Mutations in a minibinder directed at a Caudoviricetes coil-containing protein

The starting design is a 94-residue helical minibinder that lays its first and third helices against a helical stretch of the target, a coil-containing protein from unclassified Caudoviricetes. All structures and binding outcomes described here come from computation, and none has been measured.

Target sequence, possibly a single domain: MNTKDLNIIRTEHEINAIIFAVDGGWVKRRNLRAKLVDATNRLINERIDALRKEIRKLKAEGKKERDLIGMYSQITMLEIRKI

Starting design: SEREERIKKIIENLEKILSLMKERLEEKKKEHEKNPSKNSEEKERIIKEIDELIKEYERKLEEVKKEKDIEEIKNIQFQIVDIEKKIEILFNQL

Folding the sequences together gives this model.
């Protein structure tokens, strides 16, 4: 399972759990948005941490930072997607 | 604030990427100067195109620095990613 598939599955599960809580009257609408934001940002941070860990591994293996530009770009894209 | 800190991190990452692209271009320019005989004209064209794209990246980065709206920064980021992809393709041709 690749990172994209894992991220989609976790997001759908969390969204469904929030919808269930709202339907049951357990969570006010404002709290629902906050929980969705928190869940989304946690998933994004996990992906950023994984990328940073891989960058450290590749640098330790002798890769030059200028050859890792694509990974730094992915981190930037993830930072901008946080809500 | 958390928004200001987030925007600062984005700018820092973009500046890191810019620095790395400039370093790679300078390295490729030096390699070309040492061994200019084969495919020299095509490589010079590619190097010039990368330089122009880096200048465009710099202009977009300045737009990000002036912008306070995170949604507008997202729009500029899509353009920056496109520039990064073009530069990477060109580097692979050198």
């Amino acid at each position: 399972m690749n990172t994209k598939d894992l991220n989609i599955i976790r997001t759908e599960h969390e969204i469904n759990a929030i919808i269930f809580a709202v339907d049951g009257g357990w969570v006010k609408r404002r709290n629902l948005r906050a929980k969705l934001v928190d869940a989304t940002n946690r998933l994004i941070n996990e992906r950023i941490d994984a990328l940073r860990k891989e960058i450290r591994k590749l640098k330790a293996e002798g890769k030059k930072e200028r050859d890792l530009i694509g990974m730094y770009s992915q981190i930037t894209m993830l930072e901008i997607r946080k809500i | 604030s958390e928004r200001e800190e987030r925007i600062k991190k984005i700018i820092e990452n973009l500046e890191k990427i810019l620095s790395l692209m400039k370093e790679r271009l300078e390295e490729k320019k030096k390699e070309h100067e040492k061994n200019p005989s084969k495919n020299s004209e095509e490589k010079e064209r590619i190097i010039k195109e990368i330089d122009e794209l880096i200048k465009e990246y710099e202009r977009k980065l300045e737009e990000v620095k002036k912008e306070k709206d995170i949604e507008e920064i997202k729009n500029i980021q899509f353009q920056i990613v496109d520039i990064e992809k073009k530069i990477e393709i060109l580097f692979n041709q050198l």

Binder helix 1 runs along the target, with R6 and I10 near target E79 and I80, L14 and I17 over target Y72, S73 and T76, and L20 through E27 around target E65, R66 and I69. From helix 3, binder I70 and K74 meet target I80, Q77 meets target T76, V81 meets target M77, and E84 hydrogen-bonds to target S73. Every mutation is made in the binder and judged against the working design, the best one so far.

Trial 1 makes L20R in helix 1, where the leucine lies against target E65, R66, I69 and Y72. The predicted consequence is weakened binding. The variant cannot be placed reliably on the target, but a positive charge probably suits neither the greasy I69 and Y72 surface nor the neighboring R66.

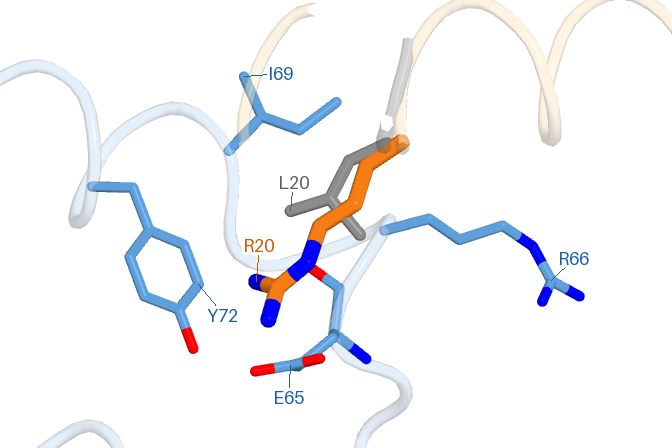
L20R overlaid on the earlier pose, with the old side chain gray, the new one orange, and target E65, R66, I69 and Y72 blue. The close-ups each come from a single predicted structure, whose polar contacts are dashed; the description keeps to bonds found in a majority of the models.

Trial 2 makes K74I in helix 3, replacing a lysine that rests on target I80. The mutation is expected to lower affinity, and the modelled complex is too uncertain to supply contacts. Lysine's long, flexible stem may cover I80 while leaving its charge in water, which a short, branched side chain cannot imitate.

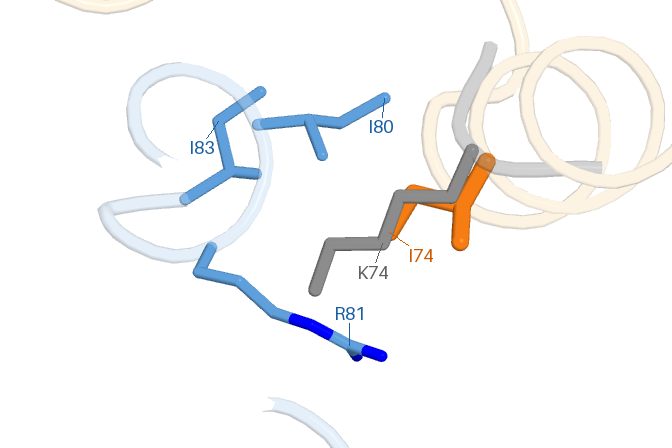
K74I with target I80, R81 and I83.

Trial 3 combines I17P, Q77Y and E84G. Binder I17 sits on target Y72 and S73, Q77 touches target T76, and E84 hydrogen-bonds to target S73. Placed in the working design, the set shifts predicted binding unfavorably, and no dependable pose emerges. Proline and glycine both tend to destabilize helices, though no single mutation can be blamed.

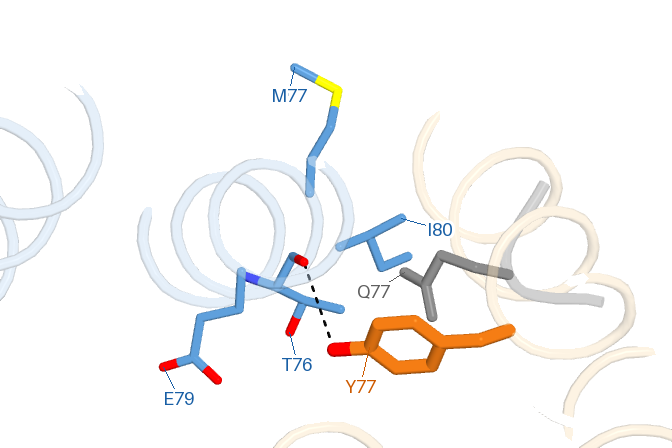
Q77Y with target T76, M77, E79 and I80.

Trial 4 makes I17H alone, changing the isoleucine over target Y72 and S73. In the prediction, this variant seems to bind less strongly than the working design. Its placement is uncertain, but a broad, polar ring may fit poorly in the space beside Y72.

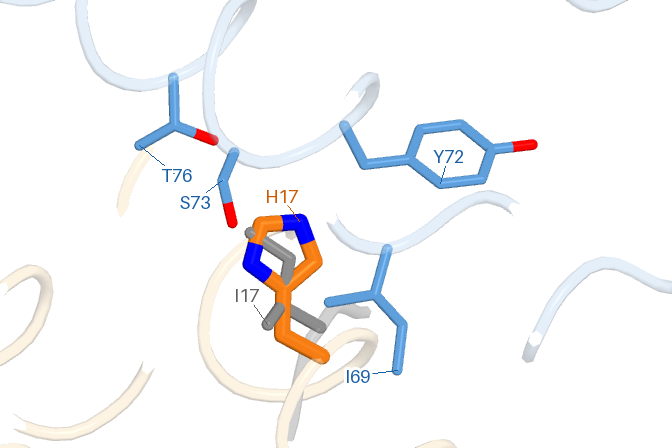
I17H with target I69, Y72, S73 and T76.

Trial 5 combines L20Q, R24L and Q77E. Binder L20 covers the target patch around I69 and Y72, R24 lies along target R66, and Q77 touches target T76. The variant loses predicted affinity and has no well-defined pose. A polar replacement for L20 is a plausible cause, in line with trial 1, but the other mutations may contribute.

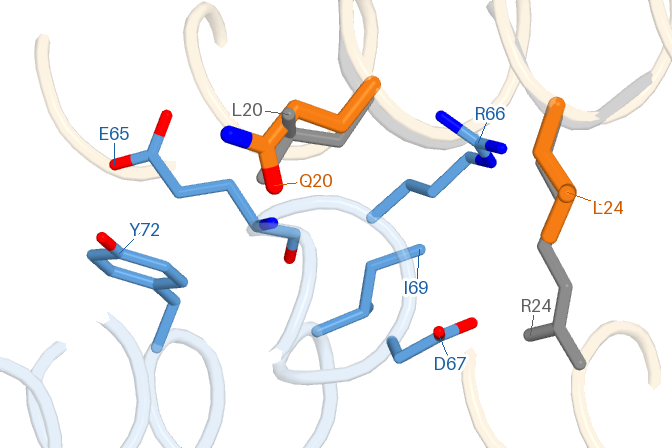
L20Q and R24L overlaid on the earlier pose, with target E65, R66, D67, I69 and Y72.

Trial 6 makes K16F, replacing a helix 1 lysine that forms a salt bridge with target E65 and leans on target Y72. The variant is computed to be about the same as the working design in binding. The phenylalanine keeps the Y72 contact without the bridge, and binder E23 now touches target R66. The bridge may be worth little, or the new packing may offset its loss. K16 stays.

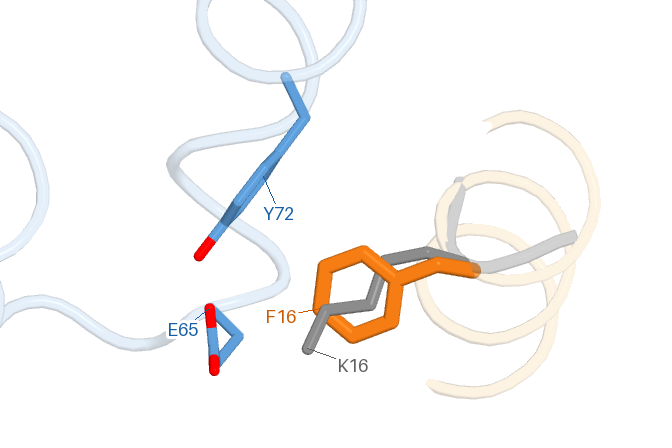
K16F with target E65 and Y72, the old binder overlaid on the new pose.

Trial 7 makes K74L, again at the lysine resting on target I80. The modelled consequence is weakened binding, with no trustworthy pose. Since leucine and isoleucine both fall short, hydrophobicity alone seems no substitute for lysine's reach or charge.

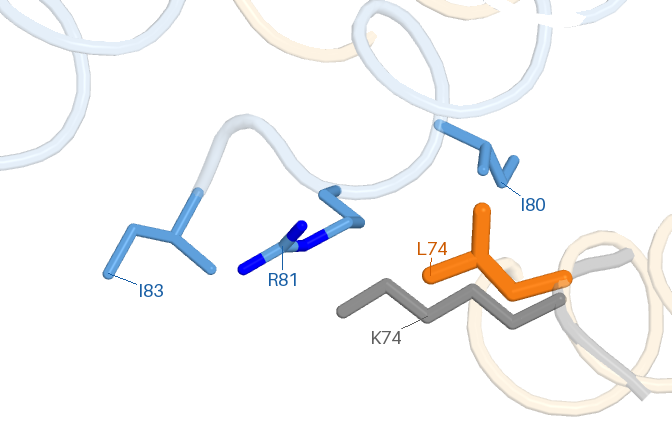
K74L overlaid on the earlier pose, with target I80, R81 and I83.

Trial 8 makes E27L in helix 1, where the glutamate packs against target R66 and forms a salt bridge with it. The mutation is expected to raise affinity and is carried forward. Leucine still lies against R66, and binder E23 moves into contact and takes over the charge pairing. One possible reading is that R66 needs only one acidic partner, so a neutral residue at 27 relieves repulsion between the binder's glutamates.

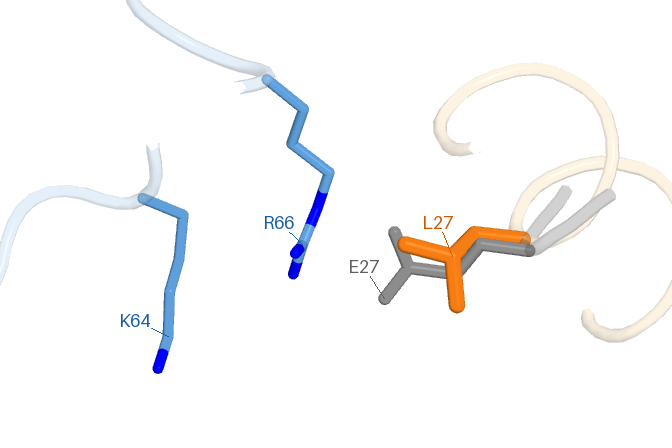
E27L with target K64 and R66.

Trial 9 combines R6W, L20S and Q77R. Binder R6 touches target K82 and hydrogen-bonds to its backbone, L20 spans target E65, R66, I69 and Y72, and Q77 now rests on target I80. The set shifts predicted binding sharply for the worse, leaving the pose unresolved. Serine probably uncovers the nonpolar patch, and arginine at 77 brings a like charge near target R81, but these effects cannot be separated from that of the tryptophan.

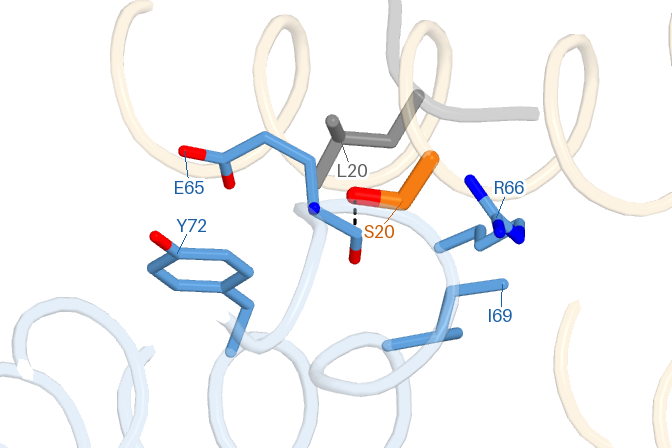
L20S with target E65, R66, I69 and Y72.

Trial 10 combines I10F, R24E and F78D. Binder I10 sits against target E79 and I80, R24 only grazes target R66, and F78 has no lasting target contact. This variant seems, by computation, to bind far less strongly than the working design, and its position on the target is unclear. Phenylalanine may crowd position 10 and aspartate may weaken helix 3, although neither is tested alone.

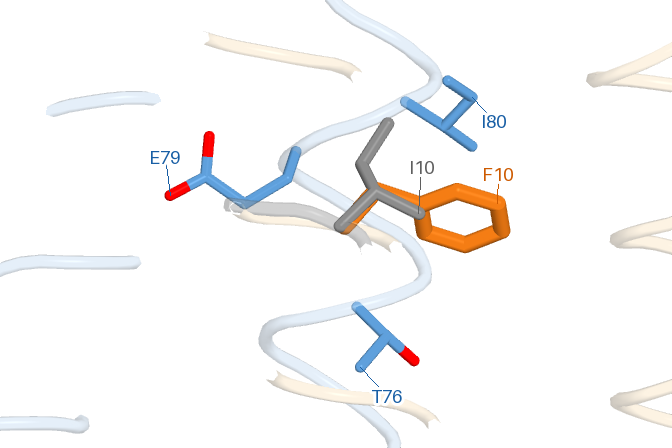
I10F with target T76, E79 and I80.

Trial 11 combines N13Q, K16F and E23D in helix 1. Binder N13 touches target T76, K16 engages target E65 and Y72, and E23 pairs with target R66. The variant roughly keeps its predicted affinity. Q13 hydrogen-bonds to T76, F16 retains only Y72, and the shorter D23 falls away from R66, while binder Q77 picks up target M77. Gains and losses may cancel, and the set is not adopted.

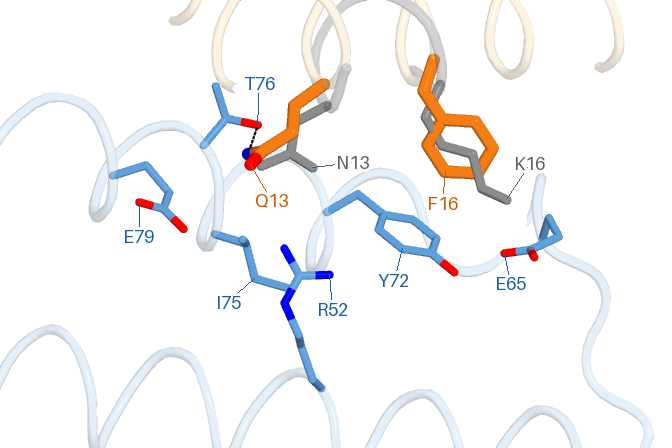
N13Q and K16F with target R52, E65, Y72, I75, T76 and E79.

Trial 12 combines R6K, N13Q and M21I. Binder R6 holds the backbone of target K82, N13 touches target T76, and M21 lies on target I69. The variant is predicted to be a stronger binder and becomes the working design. K6 hydrogen-bonds to the backbone of target I80 and K82, Q13 both packs and hydrogen-bonds at T76, and I21 keeps the I69 contact. Elsewhere, binder I10 reaches target T76, and binder Q77 touches target M77 and hydrogen-bonds to target R81. A closer overall fit is likely, with the credit belonging to the set.

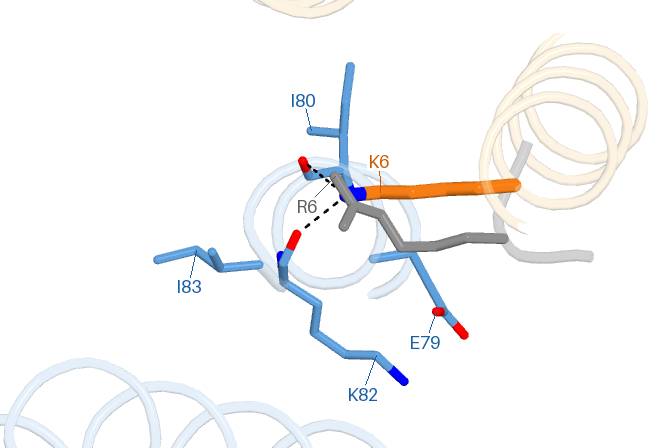
R6K with target E79, I80, K82 and I83.

Trial 13 makes E23S, replacing the glutamate that packs and pairs with target R66. The computed consequence is weakened binding. Serine scarcely reaches R66, and although binder R24 settles against that arginine, the hydrogen bond from binder Q77 to target R81 disappears. The negative charge probably matters, since D23, which keeps the charge without steady contact, is tolerated within the set in trial 11.

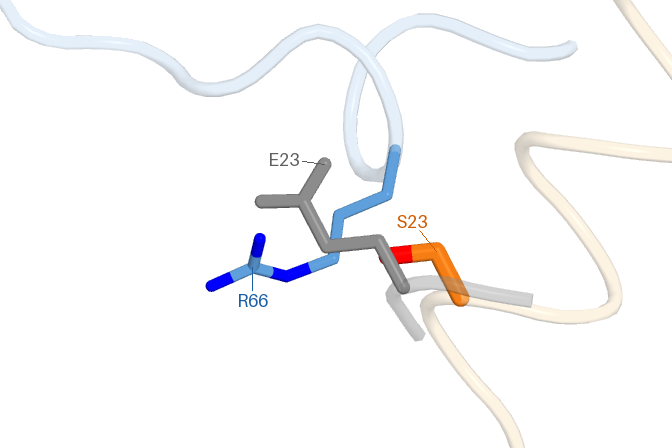
E23S with target R66.

Trial 14 makes Q77M in helix 3, where the glutamine touches target M77 and I80 and hydrogen-bonds to target R81. The mutation is expected to raise affinity greatly and is carried forward. The methionine retains only the I80 contact, but binder R3, I10 and K74 all reach target I83. Binder I10 and Q13 cease packing on target T76, and binder K16 leaves target Y72. A flexible nonpolar side chain probably suits I80 better than an amide and lets the binder settle around the target's C-terminus.

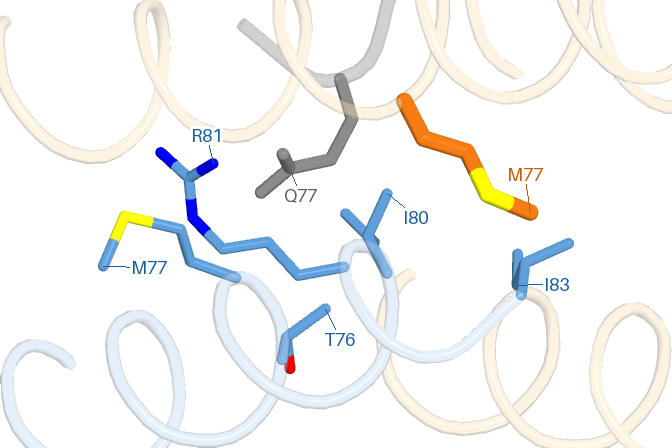
Q77M with target T76, M77, I80, R81 and I83.

Trial 15 makes Q13L, replacing the glutamine that hydrogen-bonds to target T76. The mutation leaves predicted binding about where it was and is not kept. Leucine only brushes target R52, I75, T76 and E79, while binder K16 packs and hydrogen-bonds at target Y72 and binder E88 touches target I69. The T76 hydrogen bond therefore appears dispensable or readily compensated.

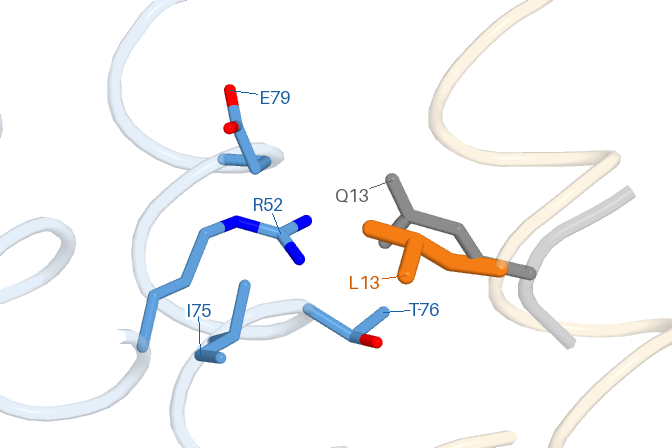
Q13L with target R52, I75, T76 and E79.

Trial 16 makes L27Q at the leucine lying against target R66. The variant seems to bind about as strongly as the working design in the model, so L27 stays. Glutamine makes only glancing contact with R66, which suggests that the gain in trial 8 owes more to removing the glutamate than to leucine's packing.

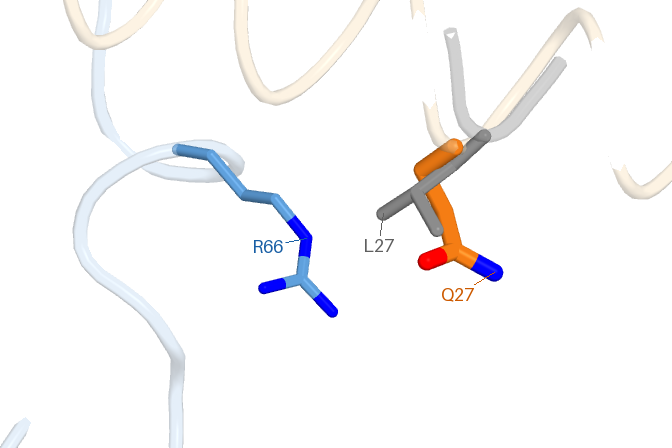
L27Q with target R66.

Trial 17 combines K16H, I17T and E88N. Binder K16 forms a salt bridge with target E65, I17 rests on target Y72, and E88 skims target I69 and G70. The variant approximately keeps its computed affinity and is not adopted. H16 hydrogen-bonds to E65, T17 lightly touches I69 and Y72, and N88 remains peripheral, while binder F78 and V81 lose contact with target M77. Threonine may be tolerated because it shares isoleucine's compact, branched shape, though it is not tested alone.

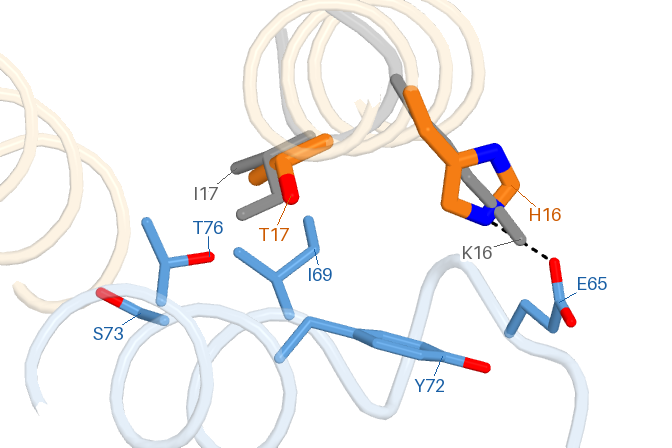
I17T and K16H with target E65, I69, Y72, S73 and T76.

The best design overall is that of trial 14, carrying R6K, N13Q, M21I, E27L and Q77M. It is predicted to bind far better than the starting design, and its interface is modelled with confidence.

Final design: SEREEKIKKIIEQLEKILSLIKERLELKKKEHEKNPSKNSEEKERIIKEIDELIKEYERKLEEVKKEKDIEEIKNIMFQIVDIEKKIEILFNQL

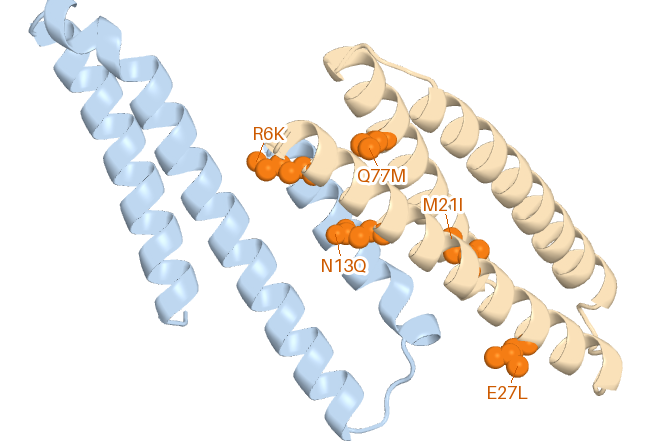
The whole final complex, with the target pale blue, the binder pale orange, and side chains that differ from the start as orange spheres.

The predictions favor a binder that covers the target's nonpolar side chains at both ends of the site. At the C-terminal end, target I80 and I83 are enclosed by binder I7, I10, I70, M77 and F78, together with the stems of R3 and K74. Methionine is favored at binder position 77, and lysine over leucine or isoleucine at 74. Toward the other end, target I69 and Y72 take binder L20, I21 and a compact, branched residue at 17. Between these patches, binder L14 covers target T76, V81 covers target M77, and E84 hydrogen-bonds to target S73.

Around target R66, the predictions favor an acidic residue at binder position 23 and a neutral one at 27. Positions 13 and 16 are more forgiving, and their polar contacts can be exchanged with little expected effect. The choices to avoid are arginine at 20, histidine at 17 and serine at 23. Other polar residues at 20, and proline or glycine within the contacting helices, are also suspect, although that evidence comes only from combined mutations.